The target is a DeoR family transcriptional regulator from a Chloroflexota bacterium, possibly just one domain of it.

Target sequence: MNFIHEQFRERTSATDIRRRHLVLDLTSASTPVPIGSVRRISPRMAEAYAGKSDKTIQRDLNELERMDLIERLPKGVQVRRERLRAFLPGRRPA

Starting antibody Fv, numbered sequentially along each chain: VH: EVQLVESGGGLVQPGGSLRLSCAASGYTDDYSKVHWVRQAPGKGLEWVGYNWAEDGFTNYNEKFKGRFTISSDKSKNTAYLQMNSLRAEDTAVYYCSRRDSRTGELYWGQGTLVTVSS VL: DIQMTQSPSSLSASVGDRVTITCRASQAISTSLAWYQQKPGKAPKLLIYSASSLQTGVPSRFSGSGSGTDFTLTISSLQPEDFATYYCQEYFSRRYTFGQGTKVEIK

Predicted complex (target, then binder):
């Protein structure tokens, strides 16, 4: 099981799904994502945040930070890849 | 221009209490963390804790938990550090610090001195 | 808890010197390390974040390196305004532990 999926295993609300997708899509960014660009990092994030305020984005980022999944840096938000690496390649046979 | 201003420091006897304030001006941001950091005279920096203004979420250095309470009032754009049962070793300059949740810019106040002396 | 140990505790150097300050974490912290500069009577100022990323507005003579447990702050050519105390800080553990500081004096 993917570390991100395990962190969200019992989190099944629409808000939880949006937050899981956000951290997954942030994982694809090679550099910190400026806060103003978060809603546009992928087509599904643009759709998920359609009609939602910047407050919703900020609450989502705060929760992801509390979960130790992201960090906020001067240049934007970034996934804490060391958390992901603890559960990647040396643990997967295929 | 963003400014953070701490206030409420002063001379207090051991066992006493003080409430410090950290008021932000030129800046309204309910979604940032407000950190408190202290520095005893001639000593290094020590993290005290933080509070998220938006929902009141708080995290403390365990050293201070139970004696210090961090809170905020969004309507006044102000964070607070309530210090109880003060000891001589709590003598320090207390700083607040915030990172703008939109721009990522980091701000510090100039600090307020708390002196605990019998 | 993570302990952060800086070395040296203090140093004296001349204008133009290359100055190196080290910081060691008691356990691996990846690159979740910041460096701060503090001048007497002033609040700390962020210099470096993510171990090696230079904060906007900080002179390029400052640089950081390291990952895991061993980190270095380098000032390539010391200037008179660089006399200060320097602190490392981990933000890996959510305890935000500072090192004890390194005082740099200009001769």
């Amino acid at each position: 099981m993917n570390f991100i999926h395990e962190q969200f295993r019992e989190r099944t609300s629409a808000t939880d799904i949006r937050r899981r997708h956000l951290v997954l899509d942030l994982t694809s960014a090679s550099t910190p994502v400026p806060i103003g660009s978060v809603r546009r990092i992928s087509p599904r994030m643009a759709e998920a945040y359609a009609g939602k305020s910047d407050k919703t984005i900020q609450r989502d980022l705060n929760e992801l930070e509390r979960m130790d999944l992201i960090e906020r840096l001067p240049k934007g938000v970034q996934v804490r890849r060391e958390r992901l690496r603890a559960f990647l390649p040396g643990r997967r046979p295929a | 221009e963003v400014q953070l201003v701490e206030s409420g420091g002063g001379l207090v006897q051991p066992g006493g209490s003080l409430r410090l304030s950290c008021a932000a001006s030129g800046y309204t941001d309910d979604y940032s963390k407000v950190h408190w950091v202290r520095q005893a005279p001639g000593k290094g920096l020590e993290w005290v804790g933080y509070n998220w203004a938006e929902d009141g979420f708080t995290n403390y250095n365990e050293k201070f938990k139970g004696r210090f309470t961090i809170s905020s009032d969004k309507s006044k754009n102000t964070a607070y550090l309530q210090m109880n049962s003060l000891r001589a070793e709590d003598t320090a300059v207390y700083y607040c610090s915030r990172r703008d949740s939109r721009t990522g810019e980091l701000y510090w106040g100039q600090g307020t001195l708390v002196t605990v002396s019998s | 808890d993570i302990q952060m140990t800086q070395s040296p505790s203090s140093l004296s150097a001349s204008v133009g010197d290359r100055v190196t300050i080290t910081c060691r974490a008691s356990q691996a912290i990846s690159t979740s390390l910041a460096w701060y500069q503090q001048k007497p009577g002033k609040a700390p100022k962020l210099l470096i974040y993510s171990a090696s990323s230079l904060q906007t507005g900080v002179p390029s003579r400052f640089s950081g390196s390291g990952s895991g447990t061993d980190f270095t702050l380098t000032i390539s050519s010391l200037q008179p305004e660089d006399f200060a105390t320097y602190y490392c800080q981990e933000y890996f553990s959510r305890r935000y532990t500072f090192g004890q500081g390194t005082k740099v004096e200009i001769k």

Every structure and change in binding described here is a computer prediction rather than a measurement.

The first design combines VH Tyr31Phe with VL Arg94Leu, and the modelled interaction gets much weaker. In the starting antibody, our reference, VH Tyr31 rests against target Lys55 and Gln58, and its backbone hydrogen-bonds to Asn62. VL Arg94 forms a salt bridge with target Asp68. Removing a hydroxyl and a charge leaves the complex without a reliable placement, and either loss could be responsible.

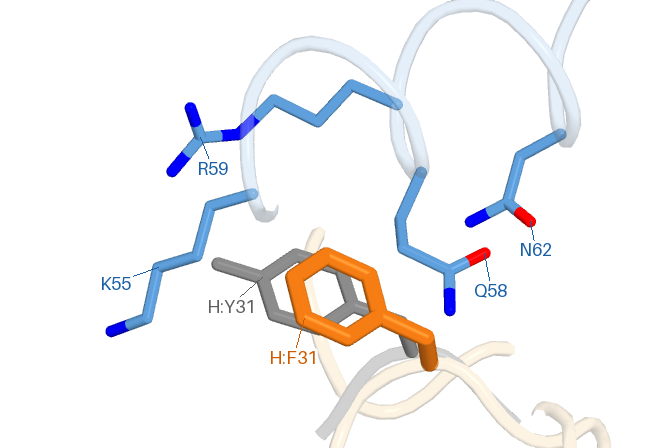
VH Tyr31Phe, with the old side chain in gray, the new one in orange, and target Lys55, Gln58, Arg59 and Asn62 in blue. These views use one predicted model apiece and draw its polar contacts as dashes; the text follows the consensus of the predictions, so the two can differ.

Next, VH Ser101Trp with VL Tyr91His is predicted to strengthen binding. VH Ser101 made a backbone hydrogen bond to target Gln58, whereas the broad tryptophan ring lies against Ile35, Asp54 and Gln58. VL position 91 trades contact with target Leu73 for a hydrogen bond to Glu71. Either the added surface or the polar pairing could help, and both substitutions enter the reference.

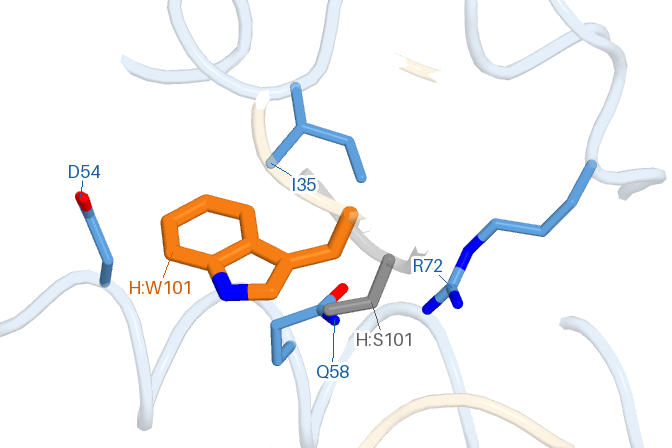
VH Ser101Trp with target Ile35, Asp54, Gln58 and Arg72.

With VH Gly104Asp and VL His91Arg, the modelled interaction gets weaker. VH Gly104 only grazed target Pro74; aspartate leans on it and hydrogen-bonds to the Lys75 backbone. But VL Arg91 gives up the bond to target Glu71 for one from its own backbone to Arg80, and VH Trp101 loses touch with target Asp54. The losses apparently outweigh the gains, so the reference stays.

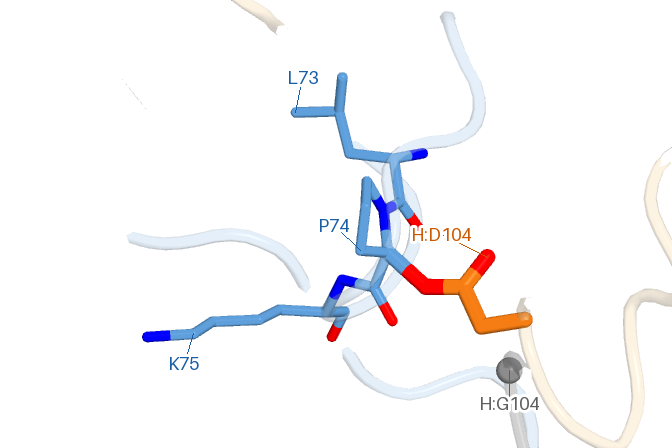
VH Gly104Asp with target Leu73, Pro74 and Lys75.

Pairing VH Tyr31Ser with VL Phe92Glu is predicted to weaken binding sharply, and no dependable arrangement emerges. Serine is probably too small to cover target Lys55 and Gln58 as tyrosine does. VL Phe92 lay against target Glu82, with its backbone bonded to Arg80, so a glutamate here could put like charges side by side.

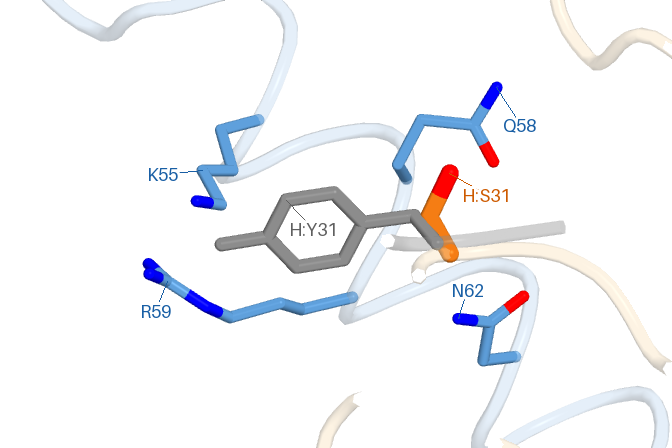
VH Tyr31Ser with target Lys55, Gln58, Arg59 and Asn62.

Now take VH Glu54Asp and VL His91Tyr: the modelled interaction becomes far weaker. The first shortens a side chain that formed a salt bridge with target Arg59, and the second removes the histidine bonded to Glu71. The complex has no trustworthy placement. Since the charge is preserved and the starting antibody accommodated VL Tyr91, the old contacts don't explain so large a drop.

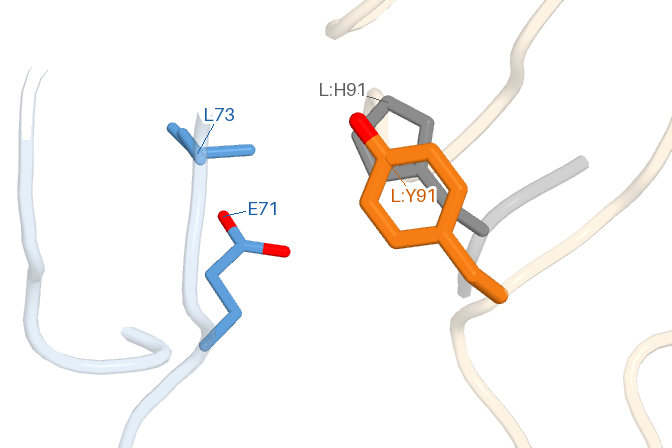
VL His91Tyr with target Glu71 and Leu73.

VH Gly104Arg together with VL Thr56Gln weakens predicted binding. The arginine settles against target Pro74, but VL Gln56 loses threonine's hydrogen bond to target Lys75 and finds no lasting partner. VH Trp101 gains contact with target Arg72 and again loses Asp54. That loss accompanies both replacements of VH Gly104, suggesting that a side chain there may disturb the loop.

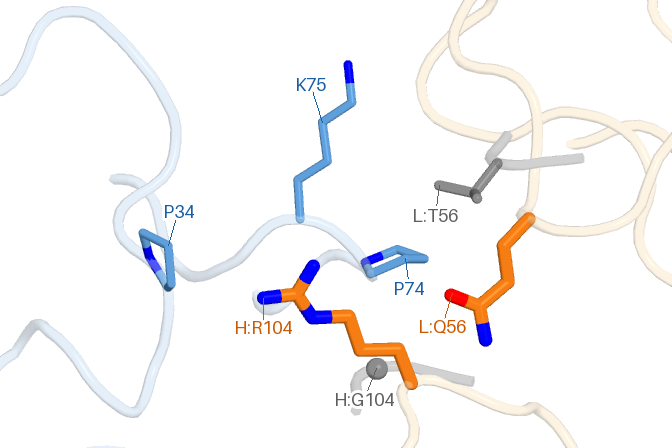
VH Gly104Arg and VL Thr56Gln with target Pro34, Pro74 and Lys75.

For VH Tyr31Ile with VL Ser50Pro, the prediction is much weaker binding, with no convincing bound arrangement. Branched isoleucine may fit poorly where the flat ring met target Lys55 and Gln58. VL Ser50 only brushed target Leu73, but proline restricts the backbone and could reshape its loop.

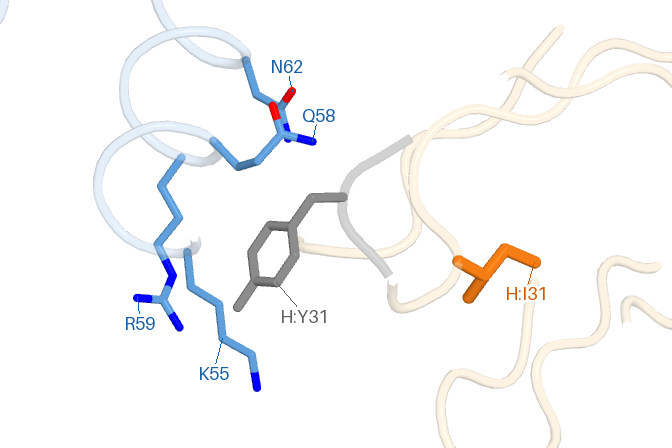
VH Tyr31Ile, laid onto the earlier design's pose, with target Lys55, Gln58, Arg59 and Asn62.

The modelled interaction gets far weaker when VH Phe57Asp is combined with VH Trp101Lys. Phenylalanine lay against target Arg66, and tryptophan against Ile35, Asp54 and Gln58. On paper, each new charge complements a nearby target residue, yet the complex cannot be placed with confidence. Perhaps those charges cannot replace the lost aromatic surface.

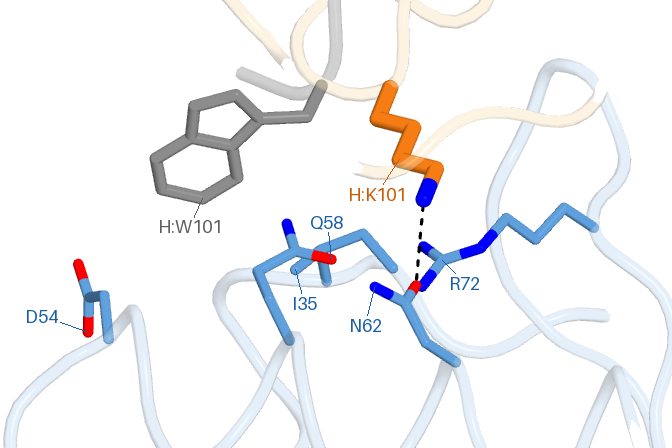
VH Trp101Lys with target Ile35, Asp54, Gln58, Asn62 and Arg72.

VH Arg99Met, on its own, is predicted to strengthen binding. Arginine touched target Pro74 without forming a salt bridge, while methionine nestles against both Leu73 and Pro74. A flexible, nonpolar side chain plausibly suits this hydrophobic patch because it avoids the cost of stripping water from an unpaired charge. This design becomes the reference.

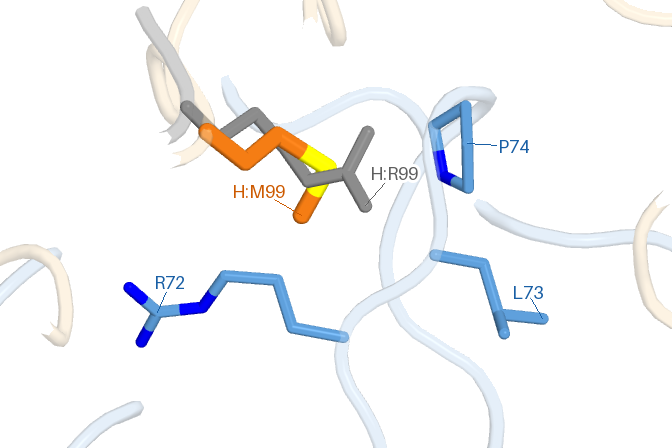
VH Arg99Met with target Arg72, Leu73 and Pro74.

With VH Ala53Pro and VH Glu54Asp, the modelled interaction gets stronger. In the current reference, VH Glu54 merely lies against target Arg59; aspartate forms a salt bridge with it. Position 53 makes no lasting contact before or after, though proline may stiffen the loop and help aim its neighbour. We can't divide the credit, but the earlier drop with this aspartate evidently depended on context. Both substitutions carry forward.

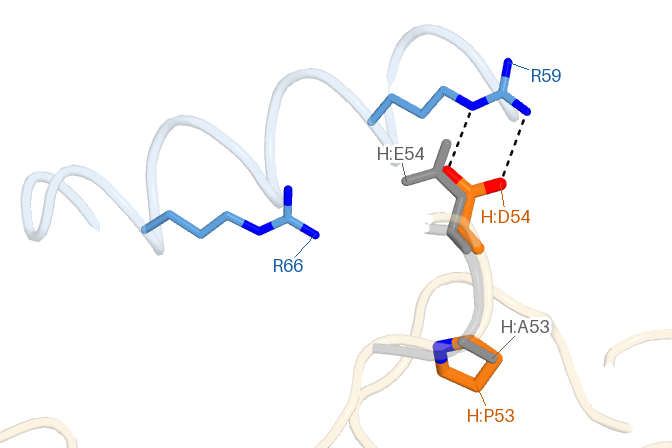
VH Glu54Asp and VH Ala53Pro with target Arg59 and Arg66.

VH Ser32Asp leaves predicted binding essentially unchanged. Serine had no persistent partner. Aspartate reaches target Arg72 and forms a salt bridge, but also comes close to negatively charged Glu65. Attraction and repulsion may cancel, and the reference keeps its serine.

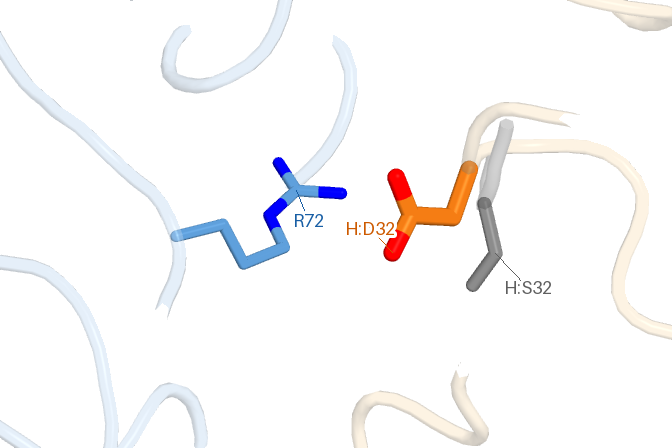
VH Ser32Asp with target Arg72.

Combining VH Phe57Glu with VL Tyr96Trp makes the modelled interaction much weaker. Despite its opposite charge, glutamate only skims target Arg66, where the ring had rested. VL Trp96 loses tyrosine's faint contact with target Glu65. VH Asp54 picks up a salt bridge to Arg66, but VH Tyr31 loses its contact with target Arg59 and its backbone bonds to Asn62 and Arg72. The disruption seems to spread beyond the substituted positions.

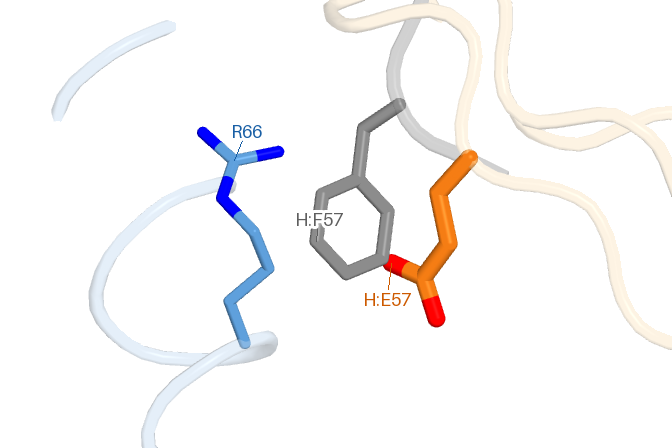
VH Phe57Glu with target Arg66.

Next come VH Asp55Tyr and VL Tyr49Trp, which are predicted to weaken binding. VH Tyr55 hydrogen-bonds to target Asn62 and Glu63, while VL Trp49, a framework residue, adds target Pro32 and Lys75 to its contacts with Leu73 and Pro74. However, target Arg66 loses both its salt bridge to VH Asp55 and its contact with VH Phe57. The wider footprint probably fails to make up for this.

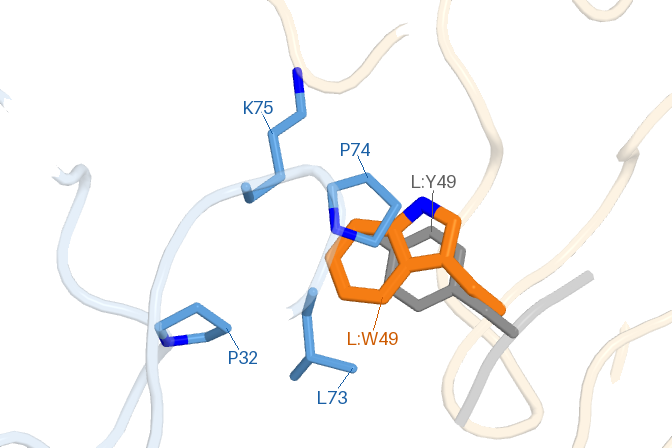
VL Tyr49Trp with target Pro32, Leu73, Pro74 and Lys75.

When VH Trp52Arg joins VH Trp101Ser, the modelled interaction gets stronger. VH Trp52 lay along target Asn62, Glu65 and Arg66, hydrogen-bonding to Asn62. Arginine keeps that bond, adds one to the Asn62 backbone and forms a salt bridge with Glu65, although it sits near positively charged Arg66. The restored VH Ser101 exchanges tryptophan's contacts with target Ile35 and Arg72 for a hydrogen bond to Gln58. The polar network may outweigh the repulsion, but neither substitution is tested alone. Both enter the reference.

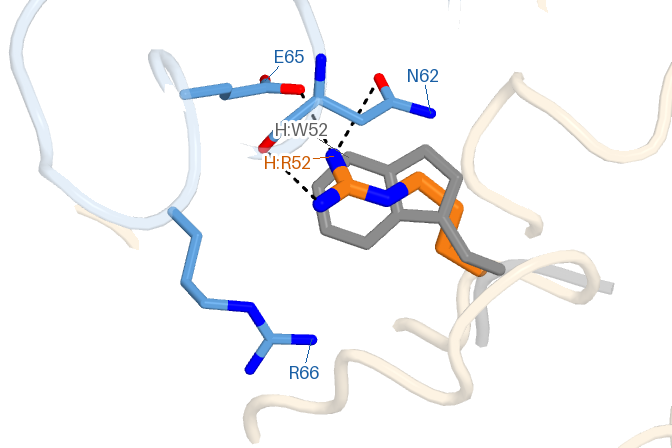
VH Trp52Arg with target Asn62, Glu65 and Arg66.

VH Tyr31Arg with VH Phe57Ile is predicted to weaken binding greatly. VH Arg31 still meets target Lys55 and Gln58, but loses the Arg59 contact and the backbone bond to Asn62. VH Ile57 stays against target Arg66. Elsewhere, VH Arg52 loses a hydrogen bond to target Asn62, and VH Asp54 loses its salt bridge to Arg59. Extra positive charge beside target Lys55 and Arg59 may unsettle this region, and the reference stands.

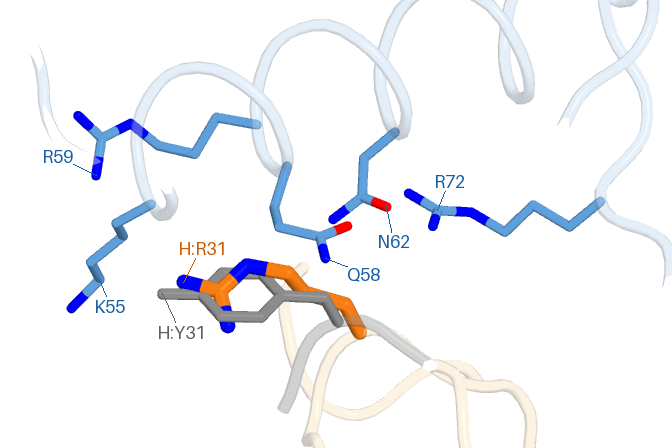
VH Tyr31Arg with target Lys55, Gln58, Arg59, Asn62 and Arg72.

The best design overall therefore carries VH Trp52Arg, Ala53Pro, Glu54Asp and Arg99Met, plus VL Tyr91His, with VH position 101 back at serine. It is predicted to bind far more strongly than the starting antibody, through a confidently modelled interface.

Final sequence: VH: EVQLVESGGGLVQPGGSLRLSCAASGYTDDYSKVHWVRQAPGKGLEWVGYNRPDDGFTNYNEKFKGRFTISSDKSKNTAYLQMNSLRAEDTAVYYCSRMDSRTGELYWGQGTLVTVSS VL: DIQMTQSPSSLSASVGDRVTITCRASQAISTSLAWYQQKPGKAPKLLIYSASSLQTGVPSRFSGSGSGTDFTLTISSLQPEDFATYYCQEHFSRRYTFGQGTKVEIK

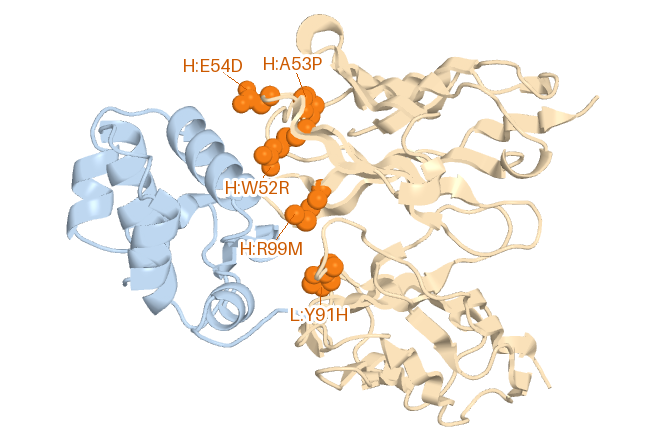
The whole final complex, with the target in pale blue, the binder in pale orange and the side chains that differ from the start as orange spheres.

So what does this target want? Along its helical surface, the predictions favor matched charges flanked by aromatic rings. VH Asp54 and Asp55 pair with target Arg59 and Arg66, VH Lys33 and Arg52 with target Glu65, and VH Arg102 with target Asp54. VH Tyr31 covers target Lys55, Gln58 and Arg59, while VH Phe57 rests on Arg66. A small polar serine at VH position 101 suffices beside target Gln58.

Around target Leu73 and Pro74, the predictions favor uncharged surface from VH Met99 and VL Tyr49, with methionine the only gain traced to a single substitution. Nearby, VL His91 offers a hydrogen bond to target Glu71, VL Phe92 meets Arg80 and Glu82, and VL Arg94 reaches Asp68.

The predictions argue against replacing VH Tyr31 or Phe57, since every such design is modelled as much weaker, though each also carries another substitution. With the same caveat, they discourage enlarging VH Gly104 or giving up the VH Asp55 salt bridge for bulk. And they show no benefit from a new salt bridge that also brings like charges together at VH position 32.